Nanobody design against 3-oxoadipate enol-lactonase 2

The starting design was a 116-residue nanobody (VHH), modelled with all three CDR loops against a helical patch of 3-oxoadipate enol-lactonase 2 from Moraxella cuniculi. All structures and binding outcomes described here were computed by structure prediction, not measured.

Target sequence: MLEQGLKNIANSAPSRWFGKDFIVHHGAVVARLVDILAHQNTNGYAACCQALAVADVRNKLGNINTPLLSIGGEFDLITPISDAQFIADNIPNAAIATIAASHISNLERPDGFNAIIERFLCTNYY

Starting nanobody: QVQLVESGGGLVQPGGRLRLSCAASGFTSDHYTAQWYRQSPGTERELVAAIFVGYGYTDYGDSVKGRFTISRDNAKTTVYLEMNSLKPEDTATYYCSAVDYLGEYWGRGTQVTVSS

Co-folded model of the target and the binder:
């Protein structure tokens, strides 16, 4: 019962994870991720969804005192830029960066993602 | 076993139209990219058009954009290339290709000749 729902979720997920251009040209990566998700333990997946449904740490963000980088995908419909901005606005030593990608920006834009990380590390740990 | 079989090539006058078909079988899901490539003698293969079969998302090479359309049927067993406003420089062998997470597959090709 729940297994059929996970297959449906997995088959539709790529359009939320990646831009059309990536999906068309990197179909092998997309298909592998779908296969991985579709074969997850169904009860474990449901438990993770339950945990996410009740989680809220917004009132604890101010307790983070280390440097933090919030990275938002410009086309991310799952966690939009406004979510990344909210994190950066509520953590004392936080910065925001944006990247021309959807939800899985490290796979979609690896060079840009790595450059953002390198700049953050160089600024804050040298 | 994945098989790709092209058809629909032929001789056509400049400004004419053709539709190429690629019968695709042996895939375990519709999560794969099908492509049309073309090659003229003495040149490298050129990507013409691509479609992610599962969603129908498409992309095109610059030289054919606006003139060619890639599509697939509702059953997702055939990929088409609709070729309009054909030019002599479109003359080539056209290959159906596909890529999934298990491998890359090629058809045998079909000849398109655009000539007076």
């Amino acid at each position: 019962m729940l297994e059929q729902g996970l297959k449906n979720i997995a088959n539709s997920a790529p359009s939320r994870w990646f831009g059309k251009d990536f999906i068309v040209h990197h179909g092998a990566v997309v298909a592998r991720l779908v296969d991985i998700l579709a074969h997850q333990n169904t009860n474990g997946y449901a438990a993770c969804c339950q945990a996410l449904a009740v989680a809220d740490v917004r009132n604890k963000l101010g307790n983070i005192n280390t440097p933090l980088l919030s990275i938002g995908g410009e086309f991310d419909l799952i966690t939009p830029i406004s979510d990344a901005q909210f994190i950066a606005d509520n953590i004392p030593n936080a910065a925001i960066a944006t990247i021309a990608a959807s939800h899985i920006s490290n796979l979609e834009r690896p060079d840009g993602f790595n450059a953002i990380i390198e700049r953050f590390l160089c600024t804050n740990y040298y | 076993q994945v098989q790709l079989v092209e058809s629909g090539g032929g001789l056509v006058q400049p400004g004419g139209r053709l539709r190429l078909s690629c019968a695709a079988s042996g895939f375990t899901s519709d999560h794969y990219t099908a492509q049309w490539y073309r090659q003229s003698p003495g040149t490298e293969r050129e990507l013409v058009a691509a479609i992610f079969v599962g969603y129908g998302y498409t992309d095109y090479g610059d030289s054919v954009k606006g003139r060619f359309t890639i599509s697939r049927d509702n059953a997702k067993t055939t990929v088409y290339l609709e070729m309009n406003s054909l030019k002599p420089e479109d003359t080539a062998t056209y290959y159906c290709s596909a890529v999934d997470y298990l491998g890359e597959y090629w058809g045998r090709g079909t000849q398109v000749t655009v000539s007076s």

Residues are numbered sequentially along each chain, not by an antibody scheme. In CDR1, His31 hydrogen-bonded to the backbone of target Asn11, and Thr33 to that of target Val24. In CDR2, Phe52, Tyr55 and Tyr57 covered a surface around target Ile23, and Asp59 hydrogen-bonded to target His25. In CDR3, Tyr101 lay against target Ala28, Ala31 and Arg32. Each step changed the working design, the best nanobody up to that point, and was compared with it.

Step 1. Changing tyrosine 101 to arginine in CDR3 was computed to be favorable. The tyrosine had rested on target Ala28, Ala31 and Arg32. The arginine kept the Ala31 contact and reached target Asp35, forming a salt bridge. Pairing a long, positive side chain with this carboxylate probably explained the gain. Arg101 entered the working design.

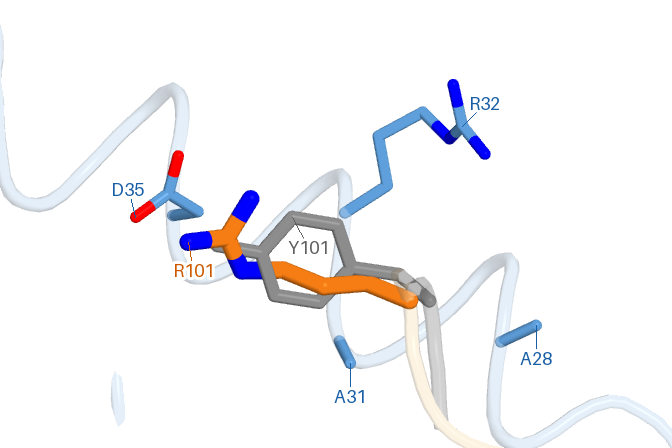
Tyrosine 101 to arginine near target Ala28, Ala31, Arg32 and Asp35, with the old side chain gray, the new one orange and target residues blue. The close-ups each come from a single predicted structure, whose polar contacts are dashed; the description keeps to bonds found in a majority of the models.

Step 2. Isoleucine 51 to leucine and phenylalanine 52 to proline, both in CDR2, were together computed to be strongly unfavorable. The variant could not be placed reliably on the target. Ile51 had only grazed target Val24, whereas Phe52 had covered target Ile23, Val24, Gly27 and Val30. Proline offers less surface and constrains the backbone, but neither change was tested alone.

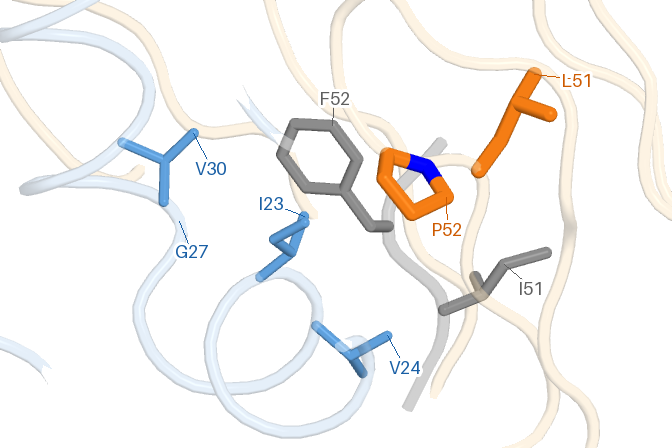
Isoleucine 51 to leucine and phenylalanine 52 to proline, with target Ile23, Val24, Gly27 and Val30.

Step 3. Phenylalanine 52 to leucine, with aspartate 59 to tryptophan, was computed to be very unfavorable, leaving the binding position uncertain. Leucine is hydrophobic but lacks the flat ring that had lain over target Gly27. Tryptophan put a bulky group where Asp59 had hydrogen-bonded to target His25. Either could have been responsible.

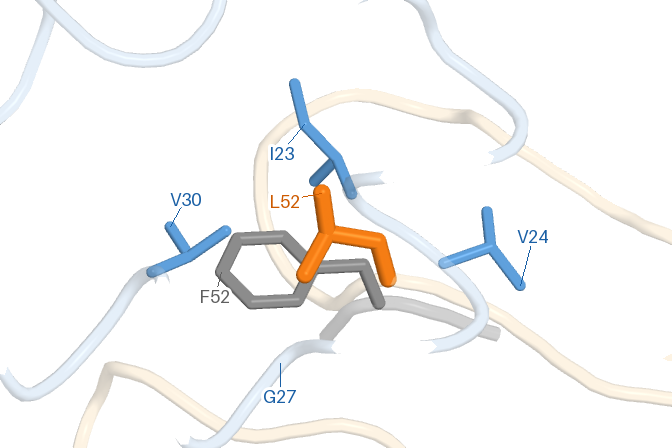
Phenylalanine 52 to leucine, laid onto the earlier pose, with target Ile23, Val24, Gly27 and Val30.

Step 4. In CDR1, histidine 31 to tyrosine was computed to be unfavorable by a wide margin. No dependable complex emerged. His31 had fitted against target Asn11, Ala31 and Val34 while hydrogen-bonding to the Asn11 backbone. Tyrosine is also aromatic, so the site seemed to need something more specific, perhaps histidine's compact shape and ring nitrogens.

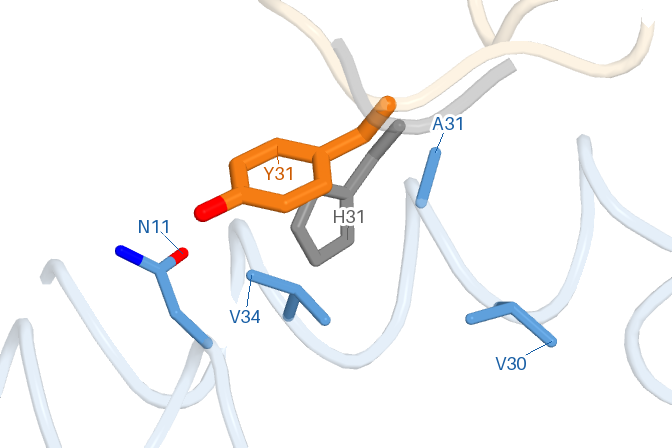
Histidine 31 to tyrosine, laid onto the earlier pose, with target Asn11, Val30, Ala31 and Val34.

Step 5. Tyrosine 57 to proline in CDR2 and valine 99 to isoleucine in CDR3 were jointly computed to be highly unfavorable. Tyr57 had leaned on target Lys20 and Ile23, and Val99 had just brushed target Ala28. Proline may have removed useful packing or distorted the loop, but with no trustworthy model of the complex, the two effects could not be separated.

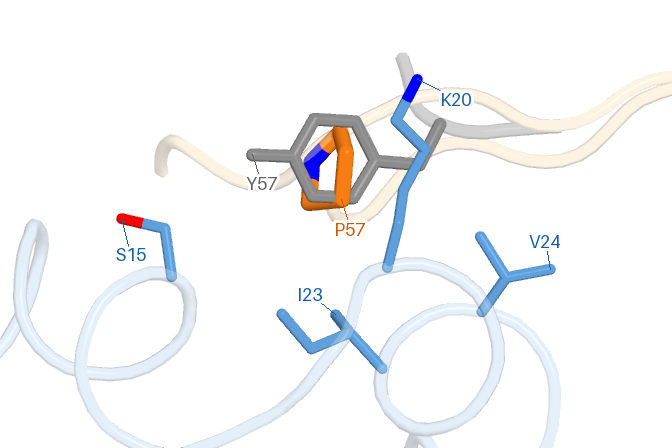
Tyrosine 57 to proline, with target Ser15, Lys20, Ile23 and Val24.

Step 6. Tyrosine 55 to histidine, in CDR2, was computed to be unfavorable. The tyrosine had hydrogen-bonded to the backbone of target Asn11 and lain against target Pro14 and Ile23. Histidine kept the bond and the Pro14 contact but lost Ile23. The bond was evidently not enough, and the more polar ring probably suited this nonpolar surface less well.

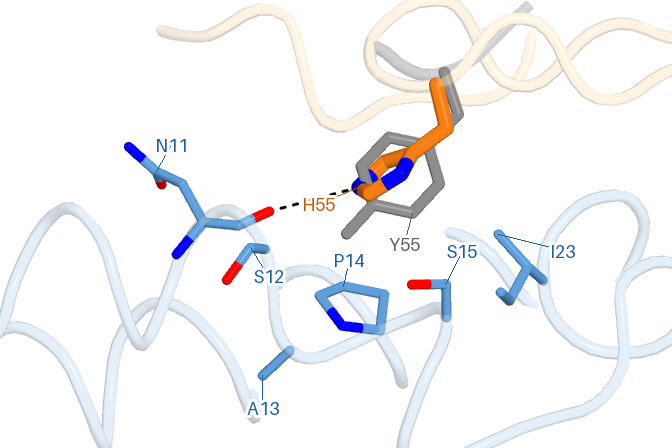
Tyrosine 55 to histidine, with target Asn11, Pro14, Ser15 and Ile23.

Step 7. Phenylalanine 52 to glycine, paired with aspartate 100 to glycine in CDR3, was computed to be strongly unfavorable. The prediction found no convincing way to seat the nanobody. Asp100 had made only marginal contact with target Ala28, so stripping the ring from the hydrophobic patch around target Val24 was the likelier cause. The glycines could also have loosened both loops.

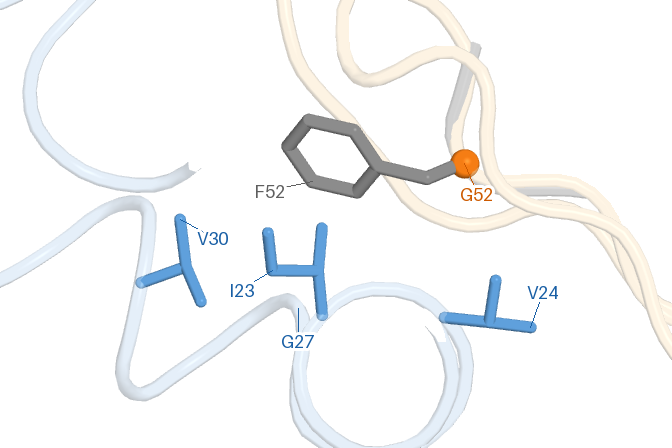
Phenylalanine 52 to glycine, laid onto the earlier pose, with target Ile23, Val24, Gly27 and Val30.

Step 8. Histidine 31 to arginine and, in CDR2, alanine 50 to tyrosine were computed to be very unfavorable as a pair, with no reliable placement. Arginine is longer and more flexible than the histidine that had sat between target Asn11 and Val34. Ala50 had lightly touched target Val24 and His25, where a tyrosine may have lacked room.

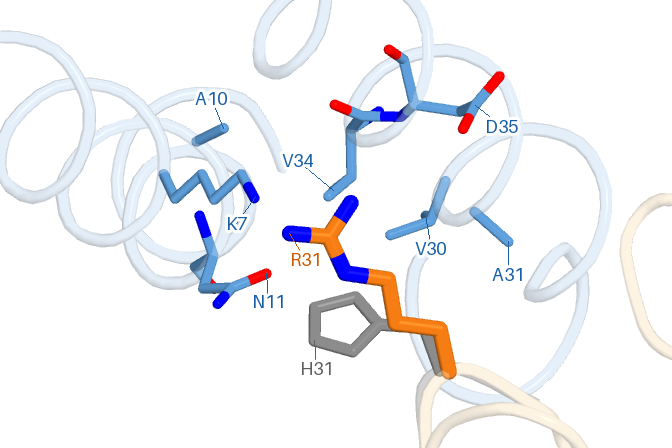
Histidine 31 to arginine, laid onto the earlier pose, with target Lys7, Asn11, Ala31, Val34 and Asp35.

Step 9. On its own, tyrosine 55 to arginine was computed to be highly unfavorable. The binding arrangement became uncertain. Arginine can donate hydrogen bonds, but it brought a charge to the spot where the tyrosine had met target Pro14 and Ile23, and neither could offer it a partner.

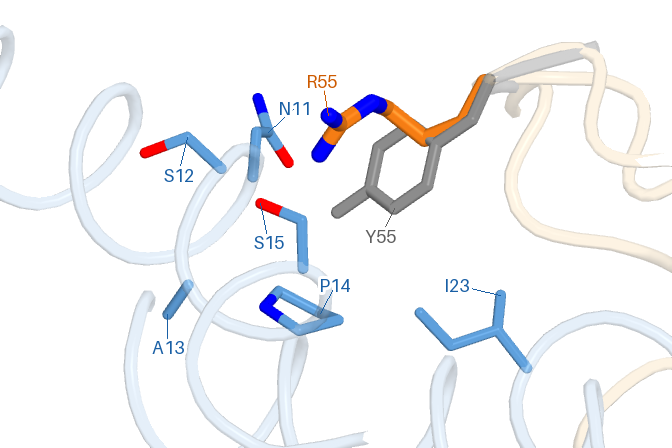
Tyrosine 55 to arginine, laid onto the earlier pose, with target Asn11, Pro14, Ser15 and Ile23.

Step 10. The combination of tyrosine 57 to asparagine and aspartate 100 to phenylalanine was computed to be strongly unfavorable, and gave no credible complex. Small, polar asparagine would poorly replace a ring lying along target Ile23 and the hydrocarbon stem of target Lys20. Phenylalanine added bulk near target Ala28, which may also have contributed.

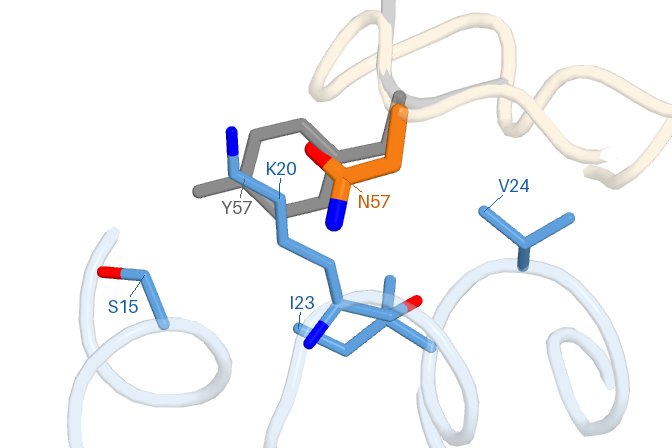
Tyrosine 57 to asparagine, laid onto the earlier pose, with target Ser15, Lys20, Ile23 and Val24.

Step 11. Tyrosine 55 to glutamate was computed to be very unfavorable. The nanobody again had no well-defined position. Glutamate could neither donate the tyrosine's hydrogen bond nor match its nonpolar surface. Taken with step 9, this suggested that charge of either sign was unwelcome beside target Pro14 and Ile23.

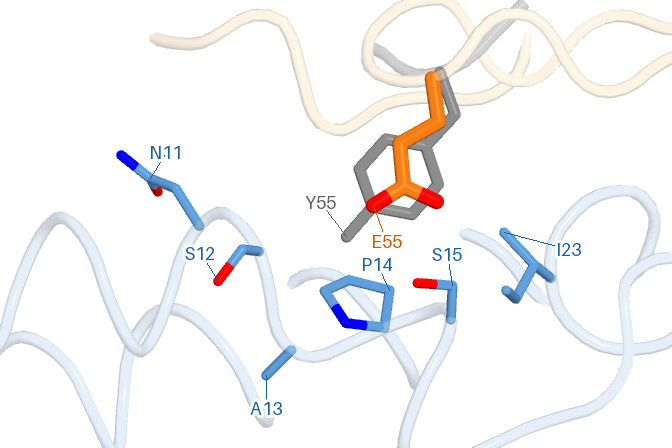
Tyrosine 55 to glutamate, with target Asn11, Pro14, Ser15 and Ile23.

Step 12. Tyrosine 55 to histidine, this time with tyrosine 57 to isoleucine, was computed to be highly unfavorable. No firm placement was found. Both tyrosines had touched target Ile23. Since His55 alone had cost less in step 6, Ile57 apparently added to the loss, perhaps because a short, branched side chain could not span target Lys20 and Ile23.

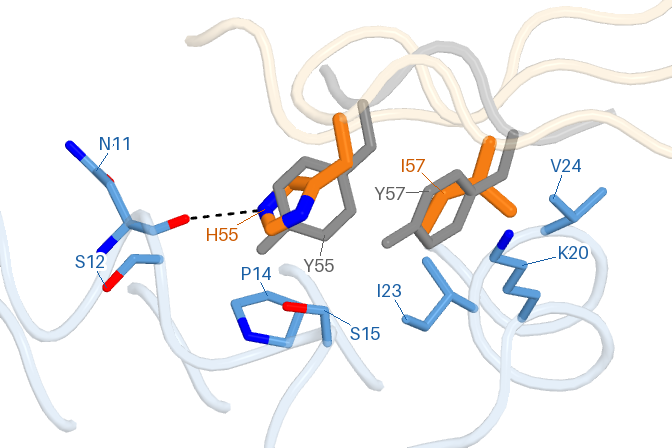
Tyrosine 55 to histidine and tyrosine 57 to isoleucine, with target Asn11, Pro14, Lys20 and Ile23.

Step 13. Changing histidine 31 to leucine was computed to be strongly unfavorable, and the complex could not be modelled with confidence. Leucine might have suited target Ala31 and Val34, but it had no polar group to offer target Asn11. Hydrophobic bulk of roughly the same size did not appear to be sufficient.

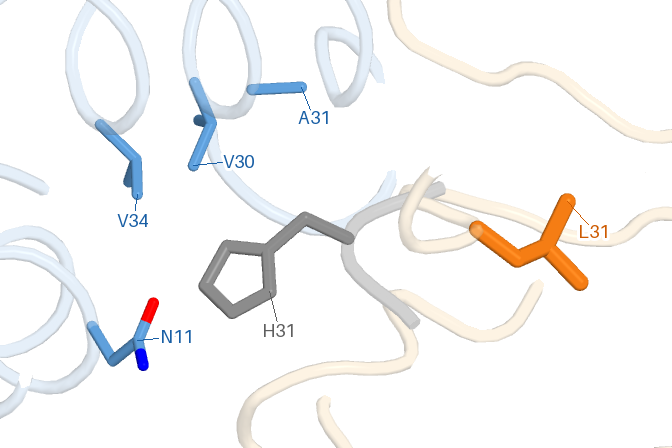
Histidine 31 to leucine, laid onto the earlier pose, with target Asn11, Val30, Ala31 and Val34.

Step 14. Histidine 31 to isoleucine together with aspartate 59 to histidine was computed to be very unfavorable, with the binding position unresolved. Isoleucine, like leucine, lacked a polar group for target Asn11. His59 removed a negative charge near target Asp21 but also replaced the hydrogen-bond partner of target His25. Its own effect could not be judged.

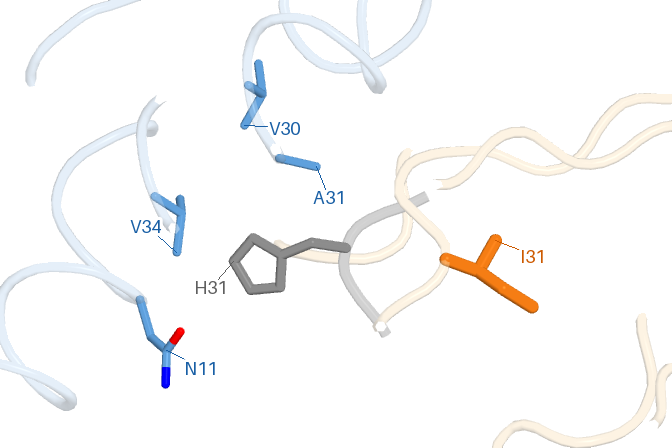
Histidine 31 to isoleucine, laid onto the earlier pose, with target Asn11, Val30, Ala31 and Val34.

Step 15. Glycine 54 to alanine, in CDR2, was computed to be favorable. Neither residue made lasting contact with the target, so the contacts did not explain the result. Alanine restricts the backbone more than glycine and may have steadied the loop. Ala54 joined Arg101 in the working design.

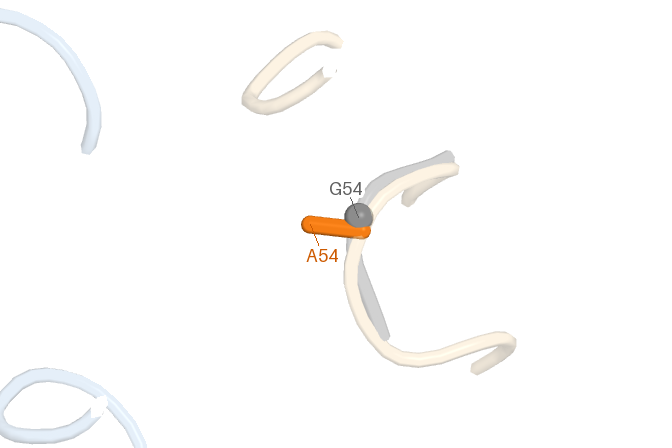
Glycine 54 to alanine, with no target residue close enough to be drawn.

Step 16. Tyrosine 55 to leucine was computed to be about neutral. Leucine only skimmed target Pro14 and Ile23, and the hydrogen bonds from both position 55 and His31 to the target Asn11 backbone disappeared. Those bonds thus seemed dispensable here. Nonpolar character may have mattered more at position 55, although the histidine, arginine and glutamate variants had been made without Ala54. The working design kept its tyrosine.

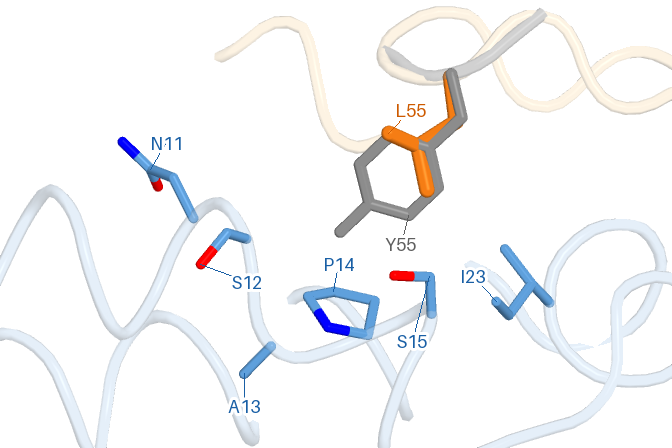
Tyrosine 55 to leucine, with target Asn11, Pro14, Ser15 and Ile23.

Step 17. Phenylalanine 52 to tyrosine, combined with tyrosine 55 to leucine, was computed to be favorable. Tyr52 covered the same target residues as before, Ile23, Val24, Gly27 and Val30, while Leu55 rested on target Pro14 without the tyrosine's hydrogen bond. His31 now bonded to target Asn11 itself instead of its backbone, and Val99 settled against target Ala28. Because Leu55 alone had been neutral, the gain probably came from Tyr52, possibly in concert with the leucine. The new hydroxyl had no evident bonding partner on the target, so a small shift in seating was a plausible explanation. Both changes were carried forward.

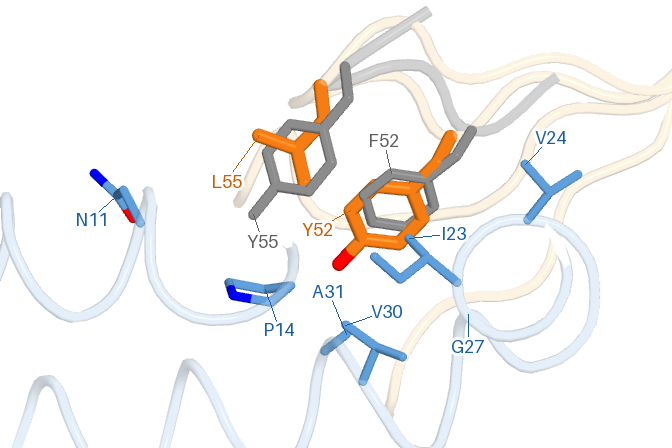
Phenylalanine 52 to tyrosine and tyrosine 55 to leucine, with target Asn11, Pro14, Ile23, Val24, Gly27 and Val30.

Step 18. Tyrosine 57 to histidine with aspartate 59 to lysine was computed to be unfavorable. His57 still met target Lys20 and Ile23, Lys59 still hydrogen-bonded to target His25, and Leu55 gained contact with target Ile23. The like-charge pairing with target Asp21 was gone too. The contacts therefore did not account for the loss, and neither change was kept.

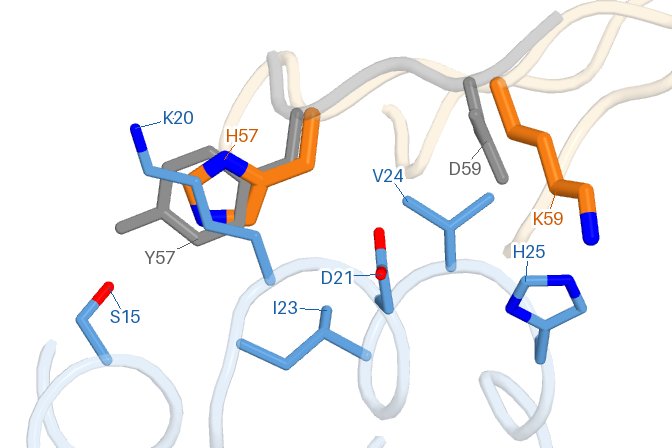
Tyrosine 57 to histidine and aspartate 59 to lysine, with target Lys20, Asp21, Ile23, Val24 and His25.

The best design overall was that of step 17, carrying Tyr52, Ala54, Leu55 and Arg101. It was computed to be far more favorable than the start, with moderate confidence in the predicted interface.

Final nanobody: QVQLVESGGGLVQPGGRLRLSCAASGFTSDHYTAQWYRQSPGTERELVAAIYVALGYTDYGDSVKGRFTISRDNAKTTVYLEMNSLKPEDTATYYCSAVDRLGEYWGRGTQVTVSS

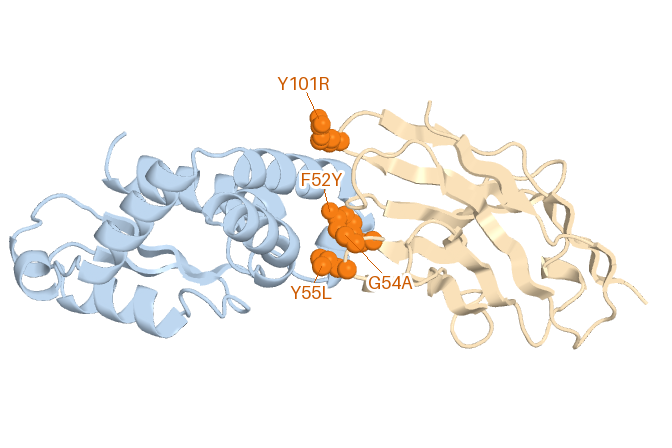
The final complex, with the target pale blue, the nanobody pale orange and the side chains that differ from the start as orange spheres.

For this target, the predictions favored an aromatic ring at binder position 52, best as tyrosine alongside Leu55, over target Ile23, Val24, Gly27 and Val30. They favored histidine at 31 against target Asn11, Ala31 and Val34, and arginine at 101 to pair with target Asp35. Position 55, beside target Pro14, accepted tyrosine or leucine, and alanine was preferred to glycine at 54. Tyr57 against target Lys20 and Ile23, and Asp59 against target His25, were best left in place, though they were only ever changed in pairs. Thr33 kept its hydrogen bond to the target Val24 backbone and was never varied.

The predictions argued against replacing His31, against histidine or a charged residue at 55 and, on the weaker evidence of paired changes, against giving up the aromatic ring at 52 or 57.